The target is an ABM domain-containing protein from Archaea: MINVGLYYRVKKGHEEEFERTFNSVMAMIKSSGMGIKEVRLYRDVNDPQQYMIFTEWESLEKFKDFIASRPFKETTEYGKSILEEMPKNRIFMNETSI
The binder is a nanobody, a single antibody domain, and it begins as: EVQLQASGGGFVQPGGSLRLSCAASGATSGYAFMGWFRQAPGKEREFVSAISTEDGSIHYYADSVKGRFTISRDNSKNTVYLQMNSLRAEDTATYYCAWIRLGMYFVGKVYWGQGTQVTVSS

Co-folded model of the target and the binder:
């Protein structure tokens, strides 16, 4: 299992739109058989514009395949319209033995 | 902006079949998915199926419809079809066509069509 944190700074006034869009996209991705096991949206308690999407994947290859796929690789003007900056990610190996 | 016109809903008996159509127009270039969501009264809108718009090589199905529903596309018309077989009462819902543009890091946009009613009842 691989954990990927995805970090977003959403423009003021676009928070509800971001959350609504996430719910629709997440439903499709979880149904896709792409190897995603878990998806959750978090909002920073101290900064209402800051979000994290927690994801859990069957493998690093599954995550890399998803990111490299043509439908998911294309940057759109829509993202620029609701985000203040380019999203960031961090990829973690689970080192817990229990 | 993308405009979506859905059709093909109706009344059908359990075990019957229906075929939904959705035609997309407007800014439909680029990489996206077309598909279907549904919403029963008092429930959240849920994913049903989607197909990639470029070549149709990627298909997704919700577990509740897998093996009964088939999504397909018409290469020449920006149109997708949902063939719904072995319909059950639980499939009764308003079905919404969607155009789903998903960019890097799950940043995306969903365009919604008007709903079309599917009613499965004796």

Where do these two chains meet? On the target, the site joins helix residues such as V25, M28 and I29, strand residues such as L6, Y8 and W57, and a loop that includes R70, P71 and F72. Much of it is greasy, with R70 adding a positive charge. On the binder, the long third loop (CDR3) does most of the work: F106 sits among L6, I29, I36, T55, W57 and F66, while L102 packs against V25, I29, F66 and F72. CDR1, CDR2 and some framework residues cover the rest. Binder residues are numbered straight along the chain, not by an antibody scheme. Everything here, structures and outcomes alike, is computed; nothing has been measured in an assay.

Does E54→I, in CDR2, confer improved recognition of the target?

Prediction: No; recognition is unaffected, and the starting design stays the running best. E54 forms a salt bridge with the target's R70, whereas I54 makes no steady contact. Perhaps this exposed charge pair adds little overall.

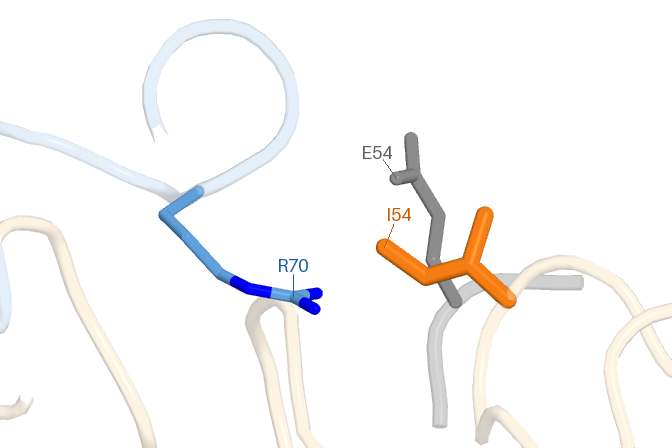
E54→I in close-up, with the old side chain gray, the new one orange and the target's R70 blue. Here and below, any dashes link polar atoms that lie close in one sampled model; the text goes by what most predictions agree on, which may be fewer bonds.

Compare the Y105→P variant, changed in CDR3, with the running best: which binds the target more tightly?

Prediction: The Y105→P variant, which becomes the running best. Y105 packs on L6, Y8, P87 and N89, and also hydrogen-bonds to N89. P105 gives all that up, keeps the backbone hydrogen bond to Y8 and packs on F66. A plausible reason is that proline's ring stiffens the loop.

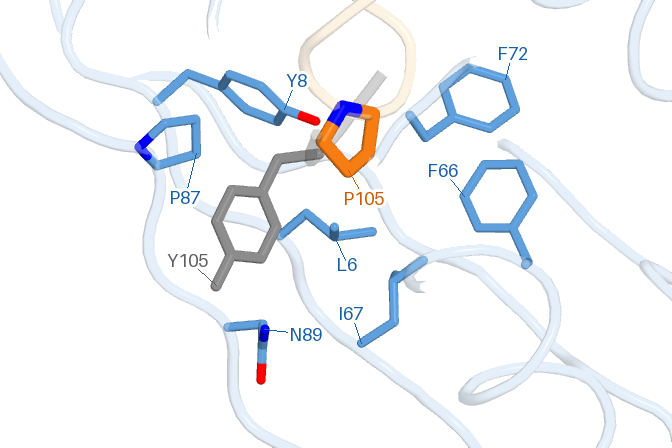
Y105→P beside target residues L6, Y8, F66, I67, F72, P87 and N89.

Would L102→I, in CDR3, leave the binder binding the target any differently from the running best?

Prediction: Yes, more strongly, so I102 is carried forward. L102 packs on V25, P71 and F72; I102 keeps only F72, but its backbone now hydrogen-bonds to T76. Neighboring G103 also gains a backbone bond to T76, and I58 reaches P71. Since both side chains are greasy and equal in size, the gain may come from how the loop settles.

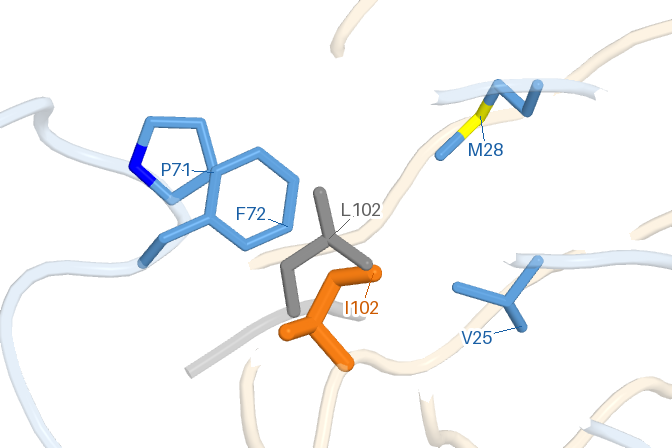
L102→I beside target residues V25, M28, P71 and F72.

What is the expected binding outcome of I100→R, in CDR3, relative to the running best?

Prediction: Likely severely impaired relative to the reference, which stays as it was. I100 lies lightly against V25 and M28. With R100 the modelled placement is too uncertain for its contacts to be read. A long, charged side chain is probably a poor match for this greasy patch.

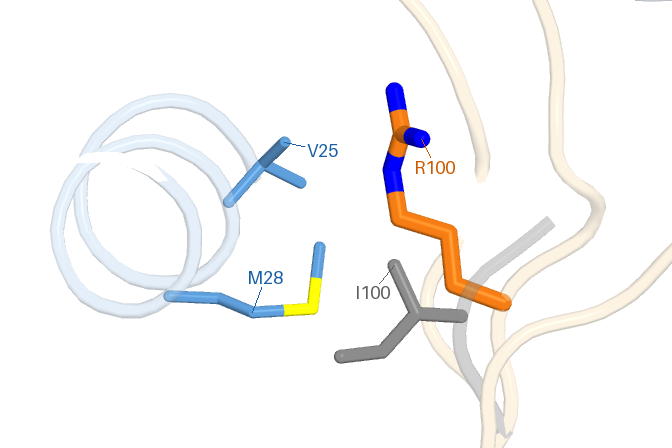
I100→R, with the variant laid onto the earlier design's pose, near target residues V25 and M28.

How does binding shift, if at all, with the Y31→T variant, changed in CDR1?

Prediction: It shifts downward, and Y31 stays. Y31 packs on R70 and P71. T31 keeps P71 and hydrogen-bonds to E74, but loses R70. Elsewhere, the backbone bond from I102 to T76 disappears. The smaller side chain may simply cover too little here.

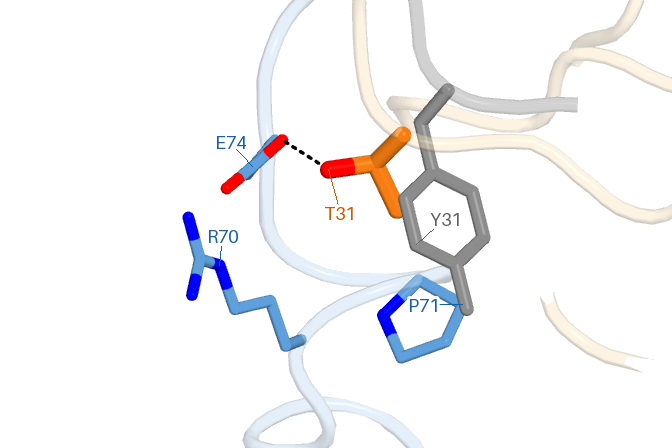
Y31→T beside target residues R70, P71 and E74.

Does I102→V, in CDR3, confer improved recognition of the target?

Prediction: No; recognition is unaffected, and I102 stays. V102 still packs on F72, adds T76, and keeps the backbone hydrogen bond to T76. Both side chains are greasy and differ little in size, which probably explains the tie.

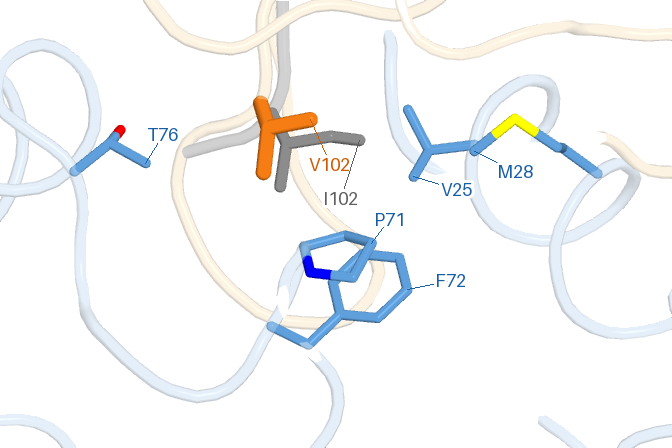
I102→V beside target residues V25, M28, P71, F72 and T76.

Compare the G108→M variant, changed near the end of CDR3, with the running best: which binds the target more tightly?

Prediction: The reference does, so G108 stays. Its backbone hydrogen bond to T21 survives the mutation, and M108 even packs on V25, M28, I29 and F72. Yet A50 loses M28 and F106 loses F22. The added bulk may disturb its neighbors more than the new contacts repay.

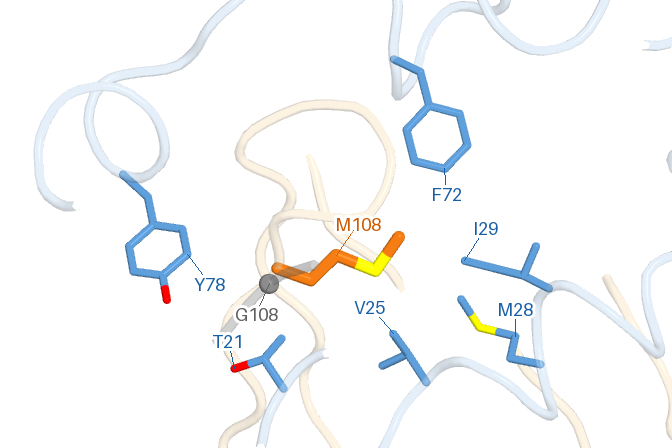
G108→M beside target residues T21, V25, M28, I29, F72 and Y78.

Would G103→R, in CDR3, leave the binder binding the target any differently from the running best?

Prediction: Yes, more weakly; G103 stays. G103 meets T76 through backbone hydrogen bonds. R103 has none of them and instead packs on T76 and Y78, while I102 loses its own backbone bond to T76. A large side chain probably keeps the loop from sitting as close.

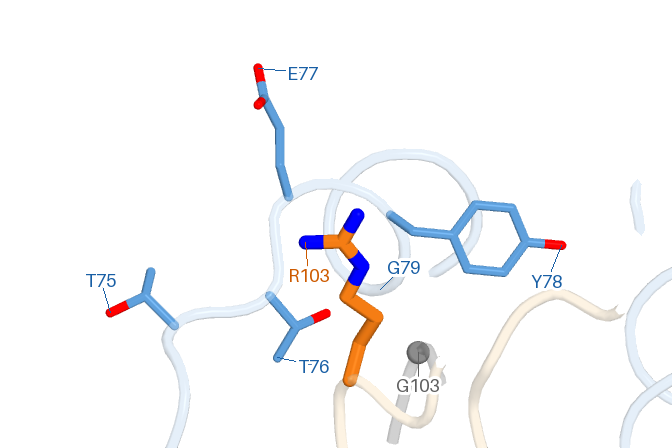
G103→R beside target residues T75, T76, E77, Y78 and G79.

What is the expected binding outcome of F106→Y, in CDR3, relative to the running best?

Prediction: Likely severely impaired relative to the reference, so F106 stays. F106 is surrounded by L6, F22, M26, I29, I36, V39, I53, T55, W57 and F66. Y106 gains Y8 but loses F22, I36, V39 and W57. Tyrosine adds a polar hydroxyl, which likely sits badly in such greasy surroundings.

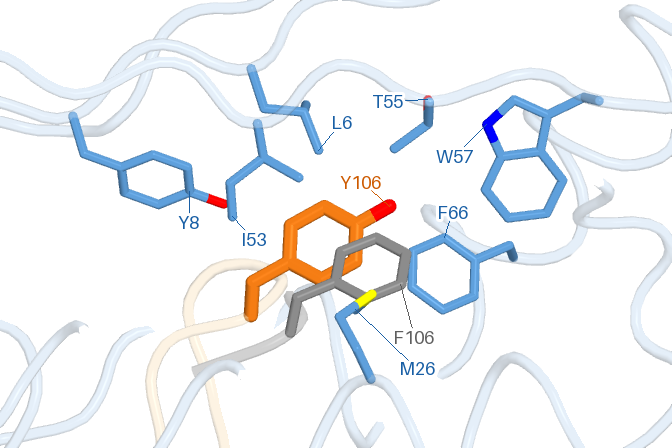
F106→Y beside target residues L6, Y8, M26, I53, T55, W57 and F66.

How does binding shift, if at all, with the Y31→E variant, changed in CDR1?

Prediction: It doesn't shift, and the running best keeps Y31. The tyrosine's packing on R70 and P71 gives way to a salt bridge between E31 and R70, which D55 of the binder joins with one of its own. Opposite charge may make up for the lost aromatic packing.

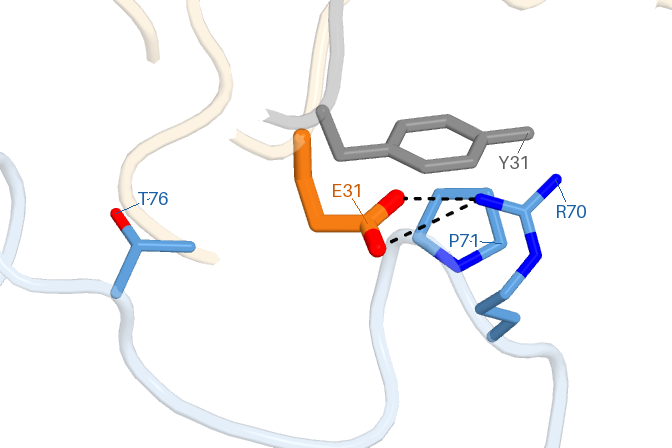
Y31→E beside target residues R70, P71 and T76.

Does F106→W, in CDR3, confer improved recognition of the target?

Prediction: No, recognition worsens, and by a large margin; F106 stays. W106 keeps nearly every contact of the phenylalanine, losing only W57. Farther along the loop, I102 loses its backbone bond to T76 and R101 loses Y78. Tryptophan is larger, so crowding is a reasonable suspicion, though the contacts alone don't show it.

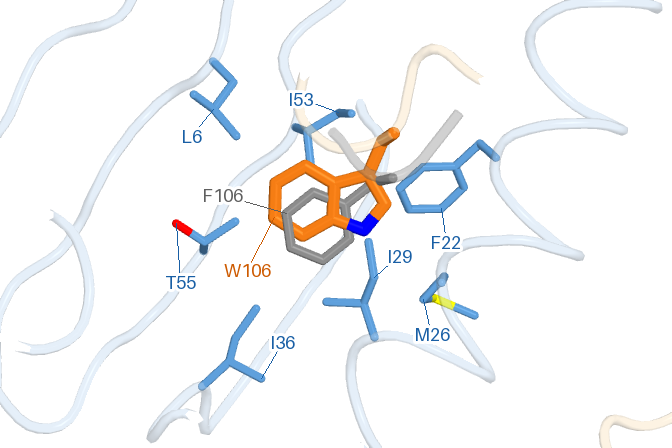
F106→W beside target residues L6, F22, M26, I29, I36, I53 and T55.

Compare the P105→G variant, changed in CDR3, with the running best: which binds the target more tightly?

Prediction: The reference does, so P105 stays. P105 has a backbone hydrogen bond to Y8 and packs on F66. G105 loses both and forms a backbone bond with P71 instead, while I102 leaves F72. Glycine is far more flexible than proline, which may let the loop drift.

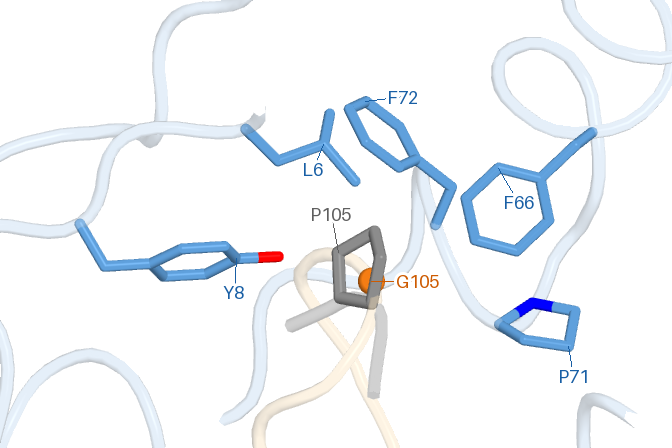
P105→G beside target residues L6, Y8, F66, P71 and F72.

Would I102→M, in CDR3, leave the binder binding the target any differently from the running best?

Prediction: No, essentially no differently; I102 stays. M102 keeps F72 and the backbone bond to T76, and adds V25, while I58 loses P71. The spot apparently accepts a longer side chain as long as it is greasy.

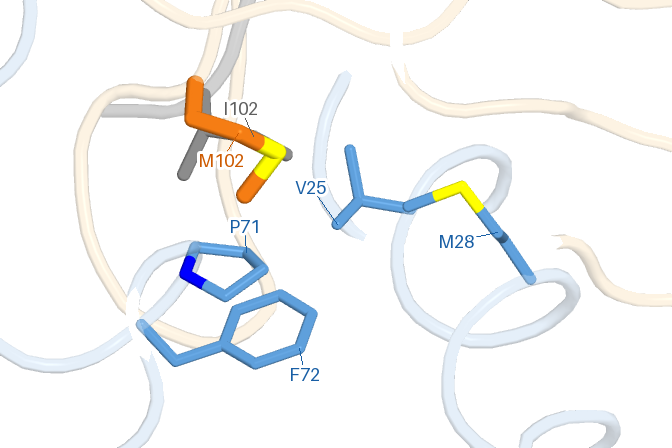
I102→M beside target residues V25, M28, P71 and F72.

What is the expected binding outcome of F106→A, in CDR3, relative to the running best?

Prediction: Likely severely impaired relative to the reference, so F106 stays. Of the phenylalanine's ten target neighbors, A106 touches only M26. Alanine is probably too small to fill the space the ring occupied.

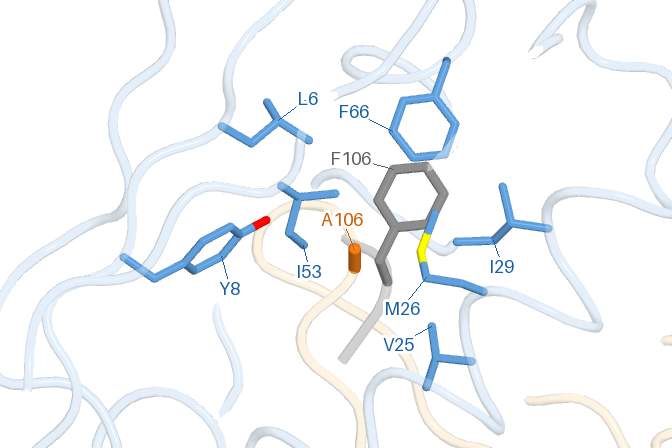
F106→A beside target residues L6, Y8, V25, M26, I29, I53 and F66.

How does binding shift, if at all, with the M104→G variant, changed in CDR3?

Prediction: It shifts upward, and G104 joins the running best. M104 packs on Y8, G79, I82 and L83; G104 only grazes F72 and E74. I100 gains M28, but F106 loses F22. The contacts don't explain the gain. Perhaps losing a bulky side chain lets the loop rest more easily.

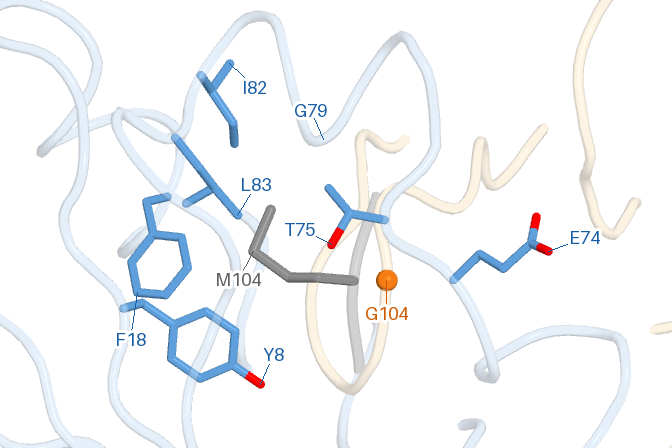
M104→G beside target residues Y8, F18, E74, T75, G79, I82 and L83.

Does G108→V, in CDR3, confer improved recognition of the target?

Prediction: No, recognition worsens markedly, so G108 stays. V108 keeps the backbone hydrogen bond to T21, adds one to Y78, and packs on T21 and V25. Meanwhile F33 and A50 both lose M28, and F37 loses S24. Again, bulk where glycine had none may push neighboring parts of the binder out of place.

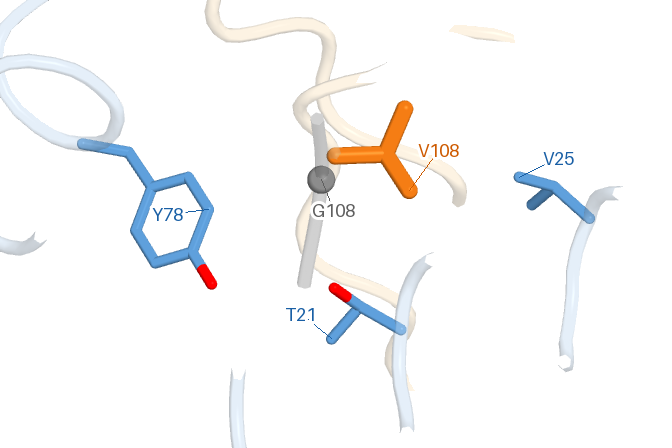
G108→V beside target residues T21, V25 and Y78.

Compare the I102→T variant, changed in CDR3, with the running best: which binds the target more tightly?

Prediction: The reference does, so I102 stays. T102 keeps the backbone bond to T76, and its side chain hydrogen-bonds to the backbone of P71, but the packing on F72 is gone. Threonine is about valine's size but polar, so polarity is the likelier problem.

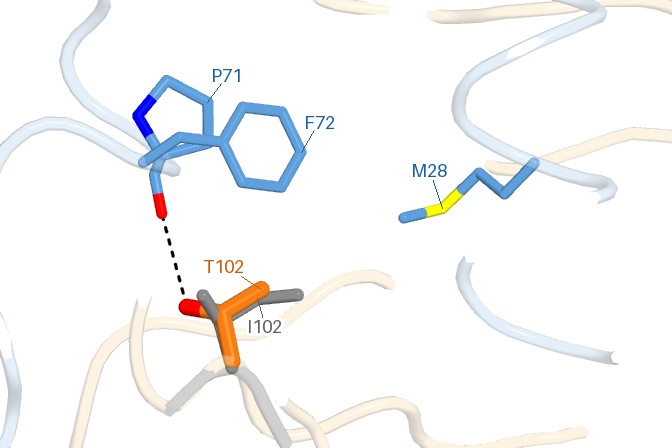
I102→T beside target residues M28, P71 and F72.

The overall best is therefore the design carrying Y105→P/L102→I/M104→G, predicted to bind far better than the starting one: EVQLQASGGGFVQPGGSLRLSCAASGATSGYAFMGWFRQAPGKEREFVSAISTEDGSIHYYADSVKGRFTISRDNSKNTVYLQMNSLRAEDTATYYCAWIRIGGPFVGKVYWGQGTQVTVSS

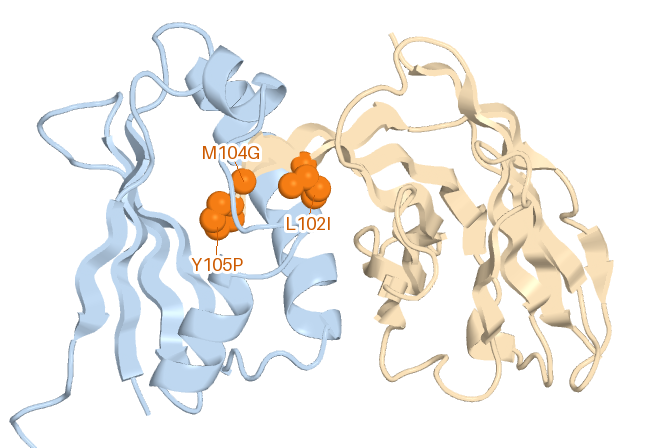
The whole final complex, with the target pale blue, the binder pale orange, and the side chains that differ from the start shown as orange spheres.

So what does this target want from a binder? The predictions favor a phenylalanine at 106, deep among the target's greasy strand and helix residues: tyrosine, tryptophan and alanine all fare far worse there. At 102, facing F72, they favor a greasy side chain. Isoleucine, valine and methionine look equivalent, leucine is weaker in the one comparison made, and polar threonine is weaker too.

Around these anchors, the loop's shape seems to matter as much as its contacts. Proline is favored at 105 over both tyrosine and glycine. Glycine is favored at 103 over arginine, at 108 over methionine and valine, and at 104 over methionine, though the reason at 104 remains unclear. At 100, near V25 and M28, arginine is best avoided.

Near R70, the choice is looser. Tyrosine or glutamate serves equally at 31, while threonine is weaker; at 54, glutamate and isoleucine tie, at least in the starting design. The broader lesson is to fill the greasy pocket precisely, keep the loop compact, and not assume that more contacts mean tighter predicted binding.